# Shaping a nanobody to the strand and helix of an anti-sigma factor antagonist

The target is an anti-sigma factor antagonist from Planctomycetota, possibly a single domain of it. Its site poses a mixed chemical problem: a strand offers backbone hydrogen bonds, while the neighboring helix sets hydrophobic patches among acidic and basic side chains. The binder is a nanobody of 121 residues. All structures and outcomes here are computed predictions, not measurements.

Target: MGPGASTALVEAVGDIDMQRSADFQRGLMEVLDRRPRQIVVDLSGVAYMDSSGVASLVKLLARVRREKIGLRLAGLTSRVRSVFEITRLDSVFDIFGSAQEALQP

Starting nanobody: QVQLVESGGGLVQAGGSLRLSCAASGYDVSKYDMGWFRQAPGKEREGVAAMYVKAGIKLYADSVKGRFTISRDKGKNTVYLQMDSLKPEDTATYYCAATLKPTSFDEFDQWGQGTQVTVSS

Predicted starting complex, target first:
Amino acid sequence: MGPGASTALVEAVGDIDMQRSADFQRGLMEVLDRRPRQIVVDLSGVAYMDSSGVASLVKLLARVRREKIGLRLAGLTSRVRSVFEITRLDSVFDIFGSAQEALQP
Amino acid sequence: QVQLVESGGGLVQAGGSLRLSCAASGYDVSKYDMGWFRQAPGKEREGVAAMYVKAGIKLYADSVKGRFTISRDKGKNTVYLQMDSLKPEDTATYYCAATLKPTSFDEFDQWGQGTQVTVSS
């Protein structure tokens, strides 16, 4: 972690479904336990996410707001973006086209 | 028992690329958390990249994000660190690390002996 402006880049690997969502959520919380100033979650490797995966991201959002940590999502695939649009989560997250864009100030 | 052997270090010009390898024996790299750390002279050891298998995430230090990529080859039981756009400040001894506790996000407890990377301007 760099001083003063640490950003944690998390690349999600594989689909986030009921079988994996608890482990994914725990991993995100472990990253936040290191107290970054901002977290960027790159979802470009995630072709599918069900309601349990969505719930993990909502819990992440609640924690970053409580702890005043920046949160950016990046690289939503078409199916995942559709889920965000249907649930209106696209309006509550800062979403970027790529991790590279999300890592810019 | 677990052994980690790093290779691929060397001298490279700024802007160049290098790929470090970490060959593991004694456990399956696809089932355990693996990471790369580095230590420059006079500085504390810092984490560079990690692969958290159960969580399904890769984590990168701020100083290397966008330039370094951690990956694995399950067939060769090997973890890699691809290092692109190298800078003189990347000069350090690089260590491969693993945890013997497959569900742990705690500290890494198995370490290789390190490989030197020197980036000249």
């Amino acid at each position: 972690m760099g001083p003063g402006a640490s950003t944690a880049l998390v690349e999600a690997v594989g689909d986030i479904d009921m079988q994996r969502s608890a482990d994914f959520q725990r991993g995100l919380m472990e990253v936040l336990d290191r107290r970054p100033r901002q977290i960027v979650v790159d979802l470009s490797g995630v072709a599918y996410m069900d309601s349990s995966g969505v719930a993990s991201l909502v819990k992440l959002l609640a924690r970053v707001r409580r702890e005043k940590i920046g949160l950016r999502l990046a690289g939503l695939t078409s199916r995942v973006r559709s889920v965000f649009e249907i649930t209106r989560l696209d309006s509550v997250f800062d979403i970027f086209g790529s991790a590279q864009e999300a890592l810019q100030p | 028992q677990v052994q980690l052997v790093e290779s691929g270090g060397g001298l490279v010009q700024a802007g160049g690329s290098l790929r470090l390898s970490c060959a593991a024996s004694g456990y399956d790299v696809s089932k355990y958390d693996m990471g790369w750390f580095r230590q420059a002279p006079g500085k504390e050891r810092e984490g560079v990249a990690a692969m958290y298998v159960k969580a399904g995430i890769k984590l990168y230090a701020d100083s290397v994000k966008g330039r370094f990529t951690i990956s694995r080859d399950k067939g060769k039981n090997t973890v890699y660190l691809q290092m692109d756009s190298l800078k003189p400040e990347d000069t350090a001894t690089y260590y491969c690390a693993a945890t013997l506790k497959p569900t742990s996000f705690d500290e890494f407890d198995q370490w290789g002996q390190g490989t030197q990377v020197t980036v000249s301007s």

Numbering runs sequentially along each chain, with no antibody scheme. At the start, the binder's CDR2 Gly56 and Lys58 and framework Tyr60 pair backbone to backbone with target Val13, Glu11 and Leu9, while CDR3 reaches the helix. Each round swaps binder residues in the baseline, the best design so far, and is compared with it.

## 1. Positions 52, 54 and 59

Three CDR2 swaps come together: asparagine in place of Tyr52, arginine in place of Lys54 and asparagine in place of Leu59. Tyr52 grazes target Arg34, Lys54 rests on target Asp23, and Leu59 on target Val31.

The trio is worth a look because it impairs predicted binding, so the baseline stays. Arg54 gains a salt bridge with target Asp23 but sits near the like charge of target Arg26. Both asparagines make only faint contact. Losing leucine's hydrophobic fit against Val31 is one plausible cost.

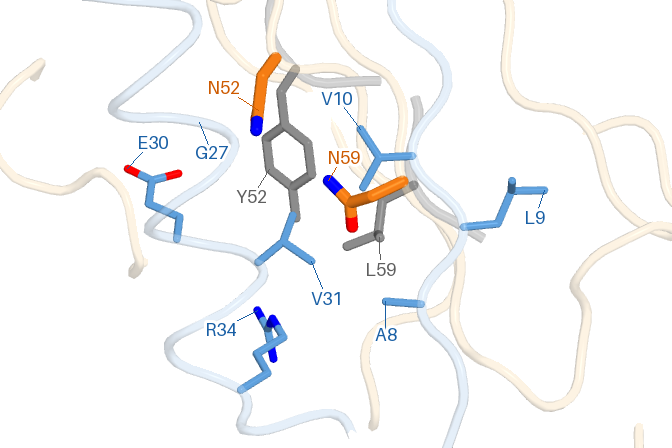
Asparagines in place of Leu59 and Tyr52 near target Val10, Glu30, Val31 and Arg34, with old side chains gray, new ones orange and target residues blue. Only one of the repeated predictions is pictured each time, with dashes for its possible hydrogen bonds; some don't hold up in repeat predictions, and the text doesn't count them.

## 2. Positions 58 and 103

This round puts arginine in place of Lys58, which lies against target Glu11 and Val13, and phenylalanine in place of CDR3 Thr103, which has no steady contact.

Note on the pair: predicted binding goes up, and both swaps enter the baseline. Arg58 keeps the backbone bond and adds a salt bridge to Glu11. Phe103 covers target Asp23, Arg26 and Gly27, while binder Phe105 leaves Gly27. A flat ring probably suits the opening that glycine leaves on the helix, though either swap could supply the gain.

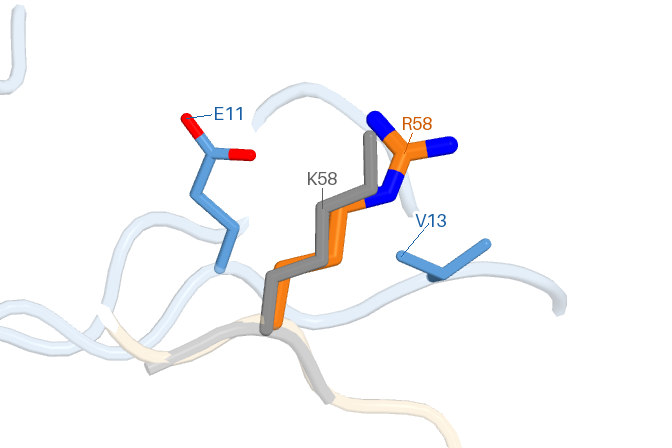
Arginine in place of Lys58 beside target Glu11 and Val13.

## 3. Positions 58, 105 and 107

The swaps are isoleucine in place of Arg58, tryptophan in place of Phe105 and aspartate in place of Glu107. Arg58 bridges to target Glu11, Phe105 lies on target Glu30, Val31 and Arg34, and Glu107 has no steady partner.

Predicted binding after these swaps: reduced, and the baseline holds. Ile58 keeps the backbone bond and target Val13 but loses the bridge. Trp105 leaves the helix for target Met1, and binder Phe103 loses target Asp23 and Arg26. The larger ring may unseat CDR3.

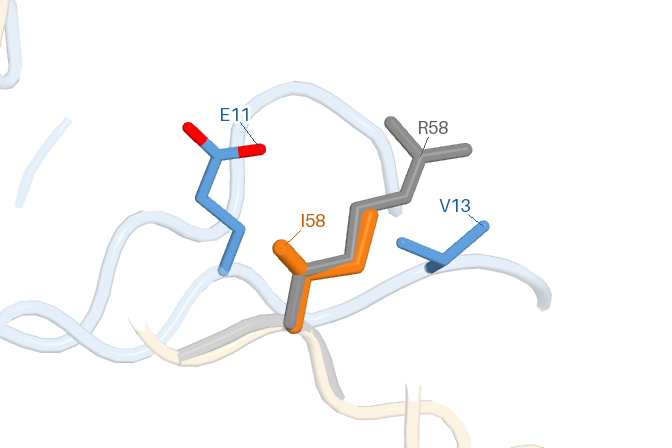
Isoleucine in place of Arg58 beside target Glu11 and Val13.

## 4. Positions 105 and 106

CDR3 takes leucine in place of Phe105, which covers target Glu30, Val31 and Arg34, and leucine in place of Asp106, which forms a salt bridge with that arginine.

The pair merits a look because it weakens modelled binding, and it is dropped. Leu105 reaches only Glu30. Leu106 touches Arg34 but cannot balance its charge. Less coverage and a missing ion pair could both contribute.

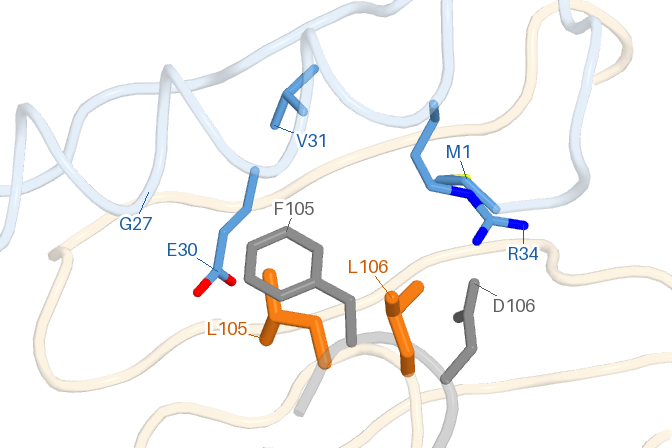
Leucines in place of Phe105 and Asp106 near target Glu30, Val31 and Arg34.

## 5. Positions 54, 55 and 106

Here the binder has glycine in place of Lys54, phenylalanine in place of Ala55 and arginine in place of Asp106. Lys54 touches target Asp23, Ala55 skims target Arg20, Asp23, Phe24 and Gly27, and Asp106 pairs with target Arg34.

Note on these swaps: predicted binding falls sharply, leaving the baseline intact. No reliable docking emerges, so contacts cannot explain the loss. A ring may not fit alanine's space, and Arg106 would face a like charge.

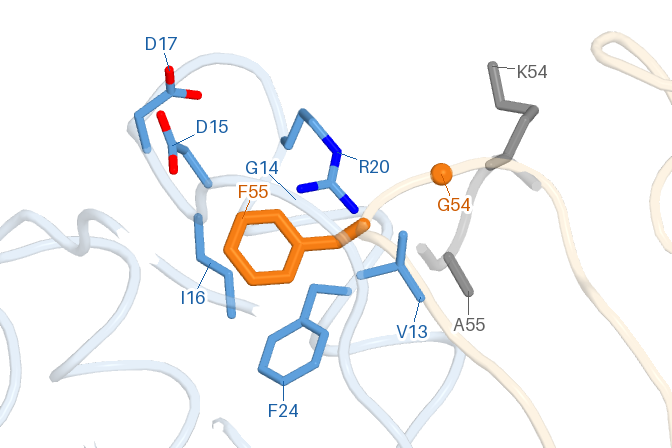
Phenylalanine in place of Ala55 and glycine in place of Lys54, laid onto the earlier pose near target Val13, Arg20 and Phe24.

## 6. Positions 57, 58 and 105

The round brings valine in place of Ile57, lysine in place of Arg58 and valine in place of Phe105. Ile57 nestles against target Val10, Phe24 and Gly27, Arg58 pairs with target Glu11, and Phe105 lies along the helix.

Modelled binding afterward: reduced, so none is kept. The strand pairing slips by two residues, with binder Gly56, Lys58 and Tyr60 now bonding to target Glu11, Leu9 and Thr7. Val57 loses Phe24 and Gly27, and Val105 only brushes target Met1. Smaller hydrophobic anchors may let the binder slide.

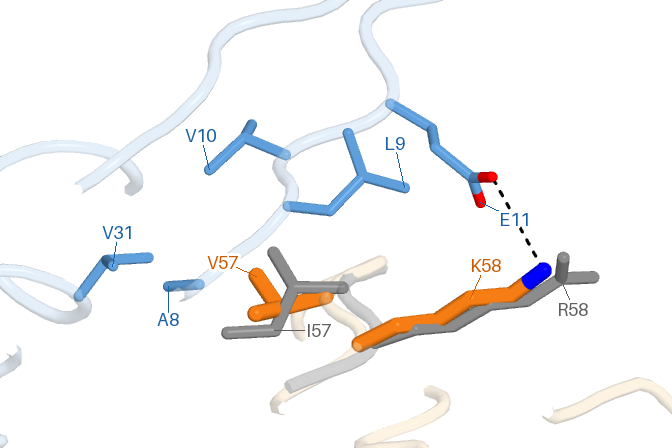
Lysine in place of Arg58 and valine in place of Ile57 near target Leu9, Val10, Glu11 and Val31, with the old binder laid onto the new pose.

## 7. Positions 54 and 103

The swaps are alanine in place of Lys54, which touches target Asp23, and tryptophan in place of Phe103, which covers target Asp23, Arg26 and Gly27.

These are worth a look because they leave predicted binding about level; the baseline stays. Ala54 hardly reaches Asp23, Trp103 retains Asp23 and Arg26, and binder Asp62 gains a hydrogen bond to the backbone of target Thr7. Either aromatic ring seems acceptable, unless opposing effects cancel.

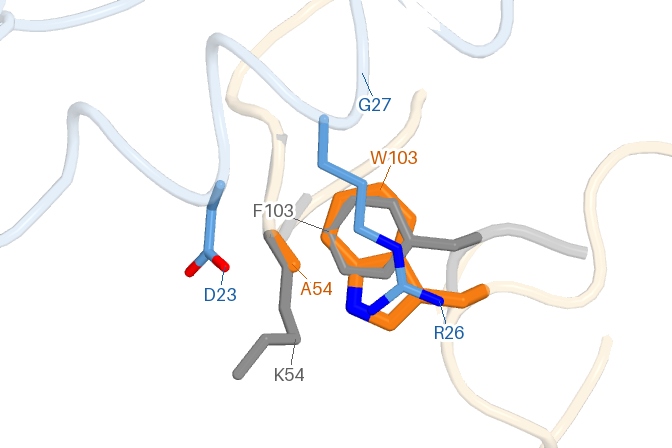
Tryptophan in place of Phe103 and alanine in place of Lys54 near target Asp23, Arg26 and Gly27.

## 8. Positions 55 and 59

CDR2 receives methionine in place of Ala55, which lightly touches the target helix, and tyrosine in place of Leu59, which sits on target Val31.

Note on the pair: predicted binding goes down, and both are discarded. Met55 meets target Gly27, and Tyr59 keeps Val31 while adding target Met1. These contacts do not explain the loss, though extra bulk may strain the fit.

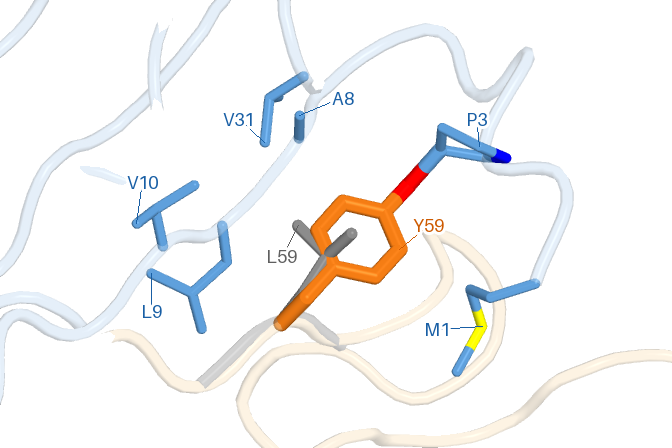
Tyrosine in place of Leu59 near target Met1, Val10 and Val31.

## 9. Positions 52, 58 and 102

This variant has phenylalanine in place of Tyr52, isoleucine in place of Arg58 and alanine in place of Pro102. Only Arg58 has steady contacts, with target Glu11 and Val13.

Predicted binding after the swaps: improved, and all three join the baseline. Phe52 and Ala102 make no steady contact, and binder Phe105 loses target Glu30. Ile58 keeps the backbone bond and Val13 without a salt bridge, as in round 3. The bridge thus appears dispensable, and that earlier loss may stem from the accompanying swaps. Isoleucine suits strands, but the contacts leave this gain unexplained.

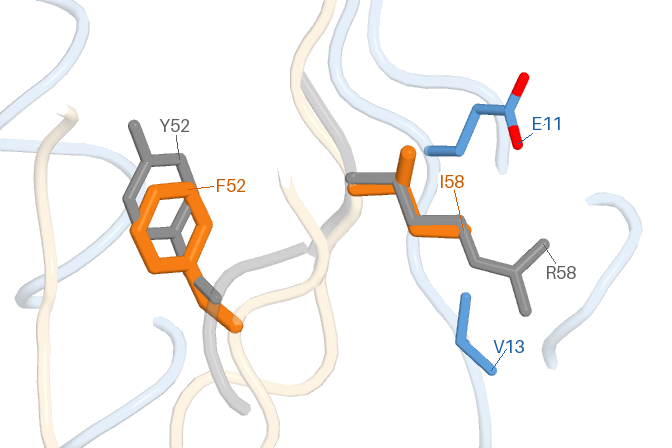
Isoleucine in place of Arg58 and phenylalanine in place of Tyr52, with target Glu11 and Val13.

## 10. Positions 57, 104 and 105

The binder takes leucine in place of Ile57, valine in place of Ser104 and arginine in place of Phe105. Ile57 contacts target Val10, Phe24 and Gly27, Ser104 skims target Glu30 and Arg34, and Phe105 now just grazes target Met1.

The set deserves a look because it impairs predicted binding, and the baseline stands. Leu57 adds target Ala12 and Leu28, Val104 settles on the helix, and Arg105 bridges to target Asp33. However, binder Asp106 loses its bridge to Arg34, which may outweigh those additions.

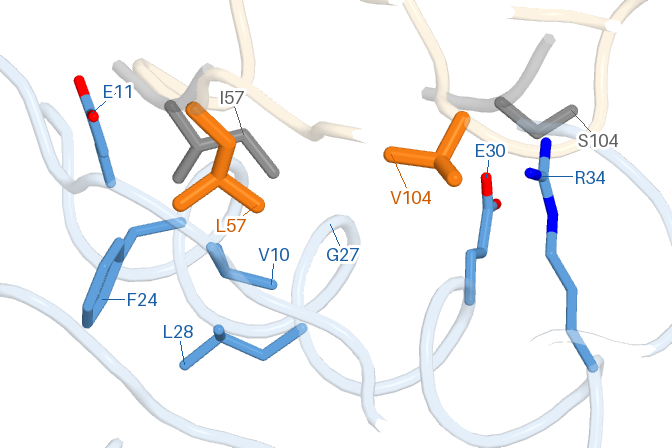
Leucine in place of Ile57 and valine in place of Ser104 near target Val10, Phe24, Leu28, Glu30 and Arg34.

## 11. Positions 55, 59 and 105

The swaps are phenylalanine in place of Ala55, tyrosine in place of Leu59 and methionine in place of Phe105. Ala55 skims the target helix, Leu59 rests on target Val31, and Phe105 brushes target Met1.

Note on the trio: predicted binding drops steeply, and none is carried forward. The model finds no trustworthy placement. Phe55 is shared with round 5, which points to crowding there without isolating it.

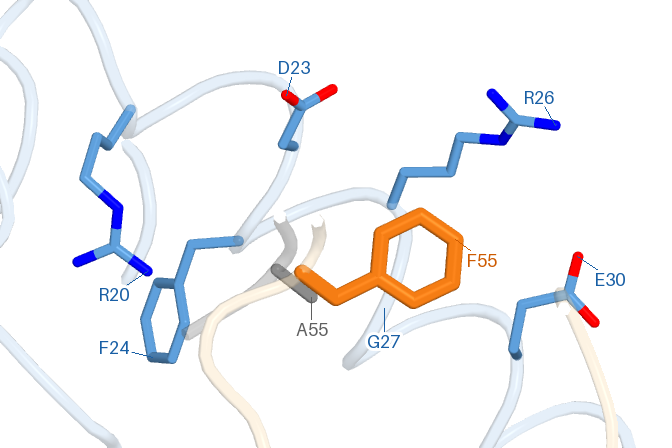
Phenylalanine in place of Ala55 near target Arg20, Asp23, Phe24 and Gly27.

## 12. Positions 56, 103 and 106

This round puts alanine in place of Gly56, lysine in place of Phe103 and isoleucine in place of Asp106. Gly56 bonds to the backbone of target Val13, Phe103 covers target Asp23 and Arg26, and Asp106 pairs with target Arg34.

Expected binding afterward: greatly reduced, so the baseline remains. Ala56 preserves its backbone bond, but Lys103 has no steady contact and Ile106 merely grazes target Glu30. Losing both CDR3 holds on the helix is the likeliest cause.

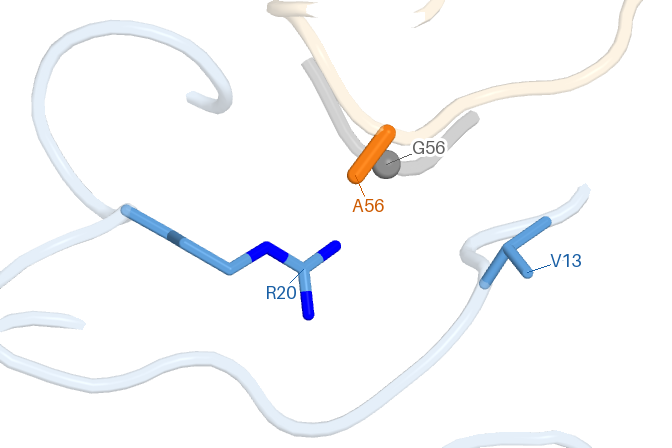
Alanine in place of Gly56 beside target Val13 and Arg20.

## 13. Positions 28, 99 and 101

The swaps are serine in place of CDR1 Asp28 and, in CDR3, alanine in place of Thr99 and aspartate in place of Lys101. Only Lys101 has a steady partner, forming a salt bridge with target Asp23.

The set is worth a look because it improves predicted binding, and it becomes the baseline. None of the new side chains holds the target, and the bridge disappears, while framework Asp62 gains contact with target Ser6 and Thr7. An indirect effect on loop shape is possible, but the contacts do not establish it.

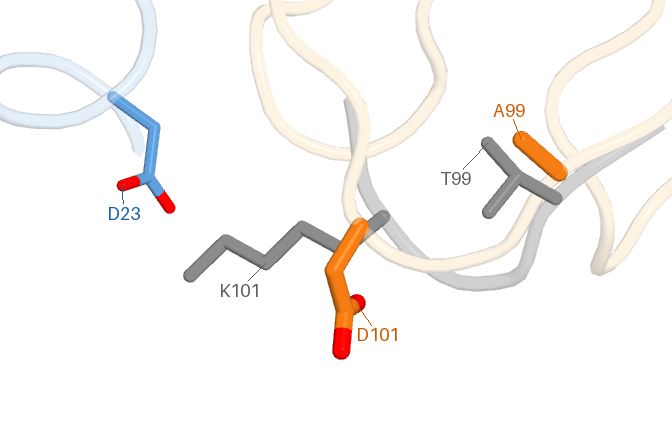
Aspartate in place of Lys101 and alanine in place of Thr99, with target Asp23.

## 14. Positions 55, 58 and 103

Here the binder carries arginine in place of Ala55, threonine in place of Ile58 and leucine in place of Phe103. Ala55 skims the target helix, Ile58 meets target Glu11 and Val13, and Phe103 covers target Asp23 and Arg26.

Note on these swaps: predicted binding falls a long way, and the baseline holds. The binder docks differently, with Arg55 bridging to target Glu30, Thr58 pairing with target Leu9, and Leu103 moving to Glu30 and Arg34. Bulk at 55 and the lost ring may together dislodge it.

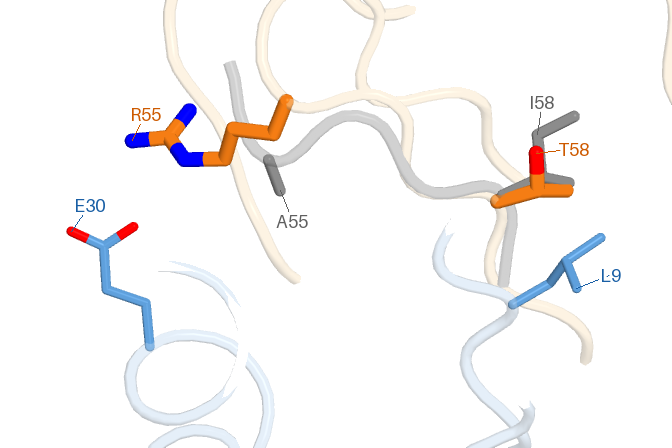
Threonine in place of Ile58 and arginine in place of Ala55 near target Leu9 and Glu30, with the old binder laid onto the new pose.

## 15. Positions 54, 56 and 106

The round brings threonine in place of Lys54, arginine in place of Gly56 and glutamate in place of Asp106. Lys54 contacts target Arg20 and Asp23, Gly56 bonds to target Val13, and Asp106 pairs with target Arg34.

Modelled binding afterward: much reduced, so all are dropped. In a different pose, Thr54 has no steady contact, Arg56 bonds to the backbone of target Glu11, and Glu106 brushes the target's N-terminus. Arginine may not fit glycine's spot, and retaining a negative charge at 106 does not preserve the bridge here.

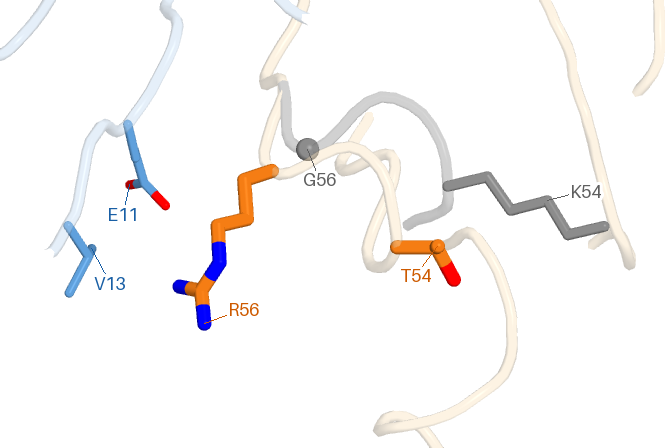
Arginine in place of Gly56 and threonine in place of Lys54 near target Glu11 and Val13, with the old binder laid onto the new pose.

## 16. Positions 99, 103 and 107

CDR3 takes threonine in place of Ala99, valine in place of Phe103 and aspartate in place of Glu107. Only Phe103 has steady contacts, with target Asp23 and Arg26.

The trio is worth a look because it severely impairs predicted binding; the baseline stays. Val103 touches target Arg26 and Gly27 but misses Asp23. Binder Tyr60 also loses its backbone bond to target Leu9, and binder Asp62 leaves target Thr7. The smaller side chain may loosen the whole fit, though the other swaps could contribute.

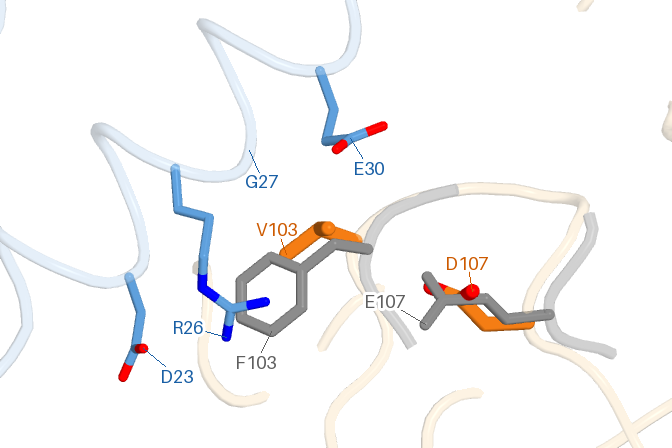
Valine in place of Phe103 and aspartate in place of Glu107 near target Asp23, Arg26, Gly27 and Glu30.

## What this target asks of a binder

The best design comes from round 13, with a confidently modelled interface and far better predicted binding than the start. It differs at binder Ser28, Phe52, Ile58, Ala99, Asp101, Ala102 and Phe103.

Final nanobody: QVQLVESGGGLVQAGGSLRLSCAASGYSVSKYDMGWFRQAPGKEREGVAAMFVKAGIILYADSVKGRFTISRDKGKNTVYLQMDSLKPEDTATYYCAAALDAFSFDEFDQWGQGTQVTVSS

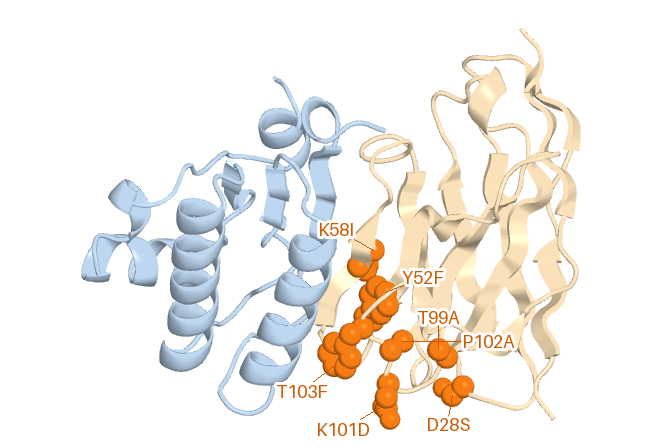
The final complex, with the target pale blue, the binder pale orange and side chains that differ from the start as orange spheres.

The predictions favor keeping binder positions 56, 58 and 60 paired with the backbones of target Val13, Glu11 and Leu9, supported by framework Asp62 and Lys65 around target Thr7. They favor medium-sized hydrophobic side chains alongside: Ile57 on target Val10, Phe24 and Gly27, and Leu59 on target Val31. Position 58 accommodates isoleucine or arginine. On the helix, they favor an aromatic ring at 103 over target Asp23 and Arg26, and Asp106 opposite target Arg34. Lys54 also touches the helix but seems more replaceable.

They disfavor enlarging Ala55 or Gly56, giving up the ring at 103, replacing Asp106 or shifting the strand pairing. Every variant that replaces Phe105 also fares worse, despite its faint contact in later baselines. Since swaps always come in groups, these preferences are inferences, but added contacts or salt bridges alone are a poor guide to predicted binding at this site.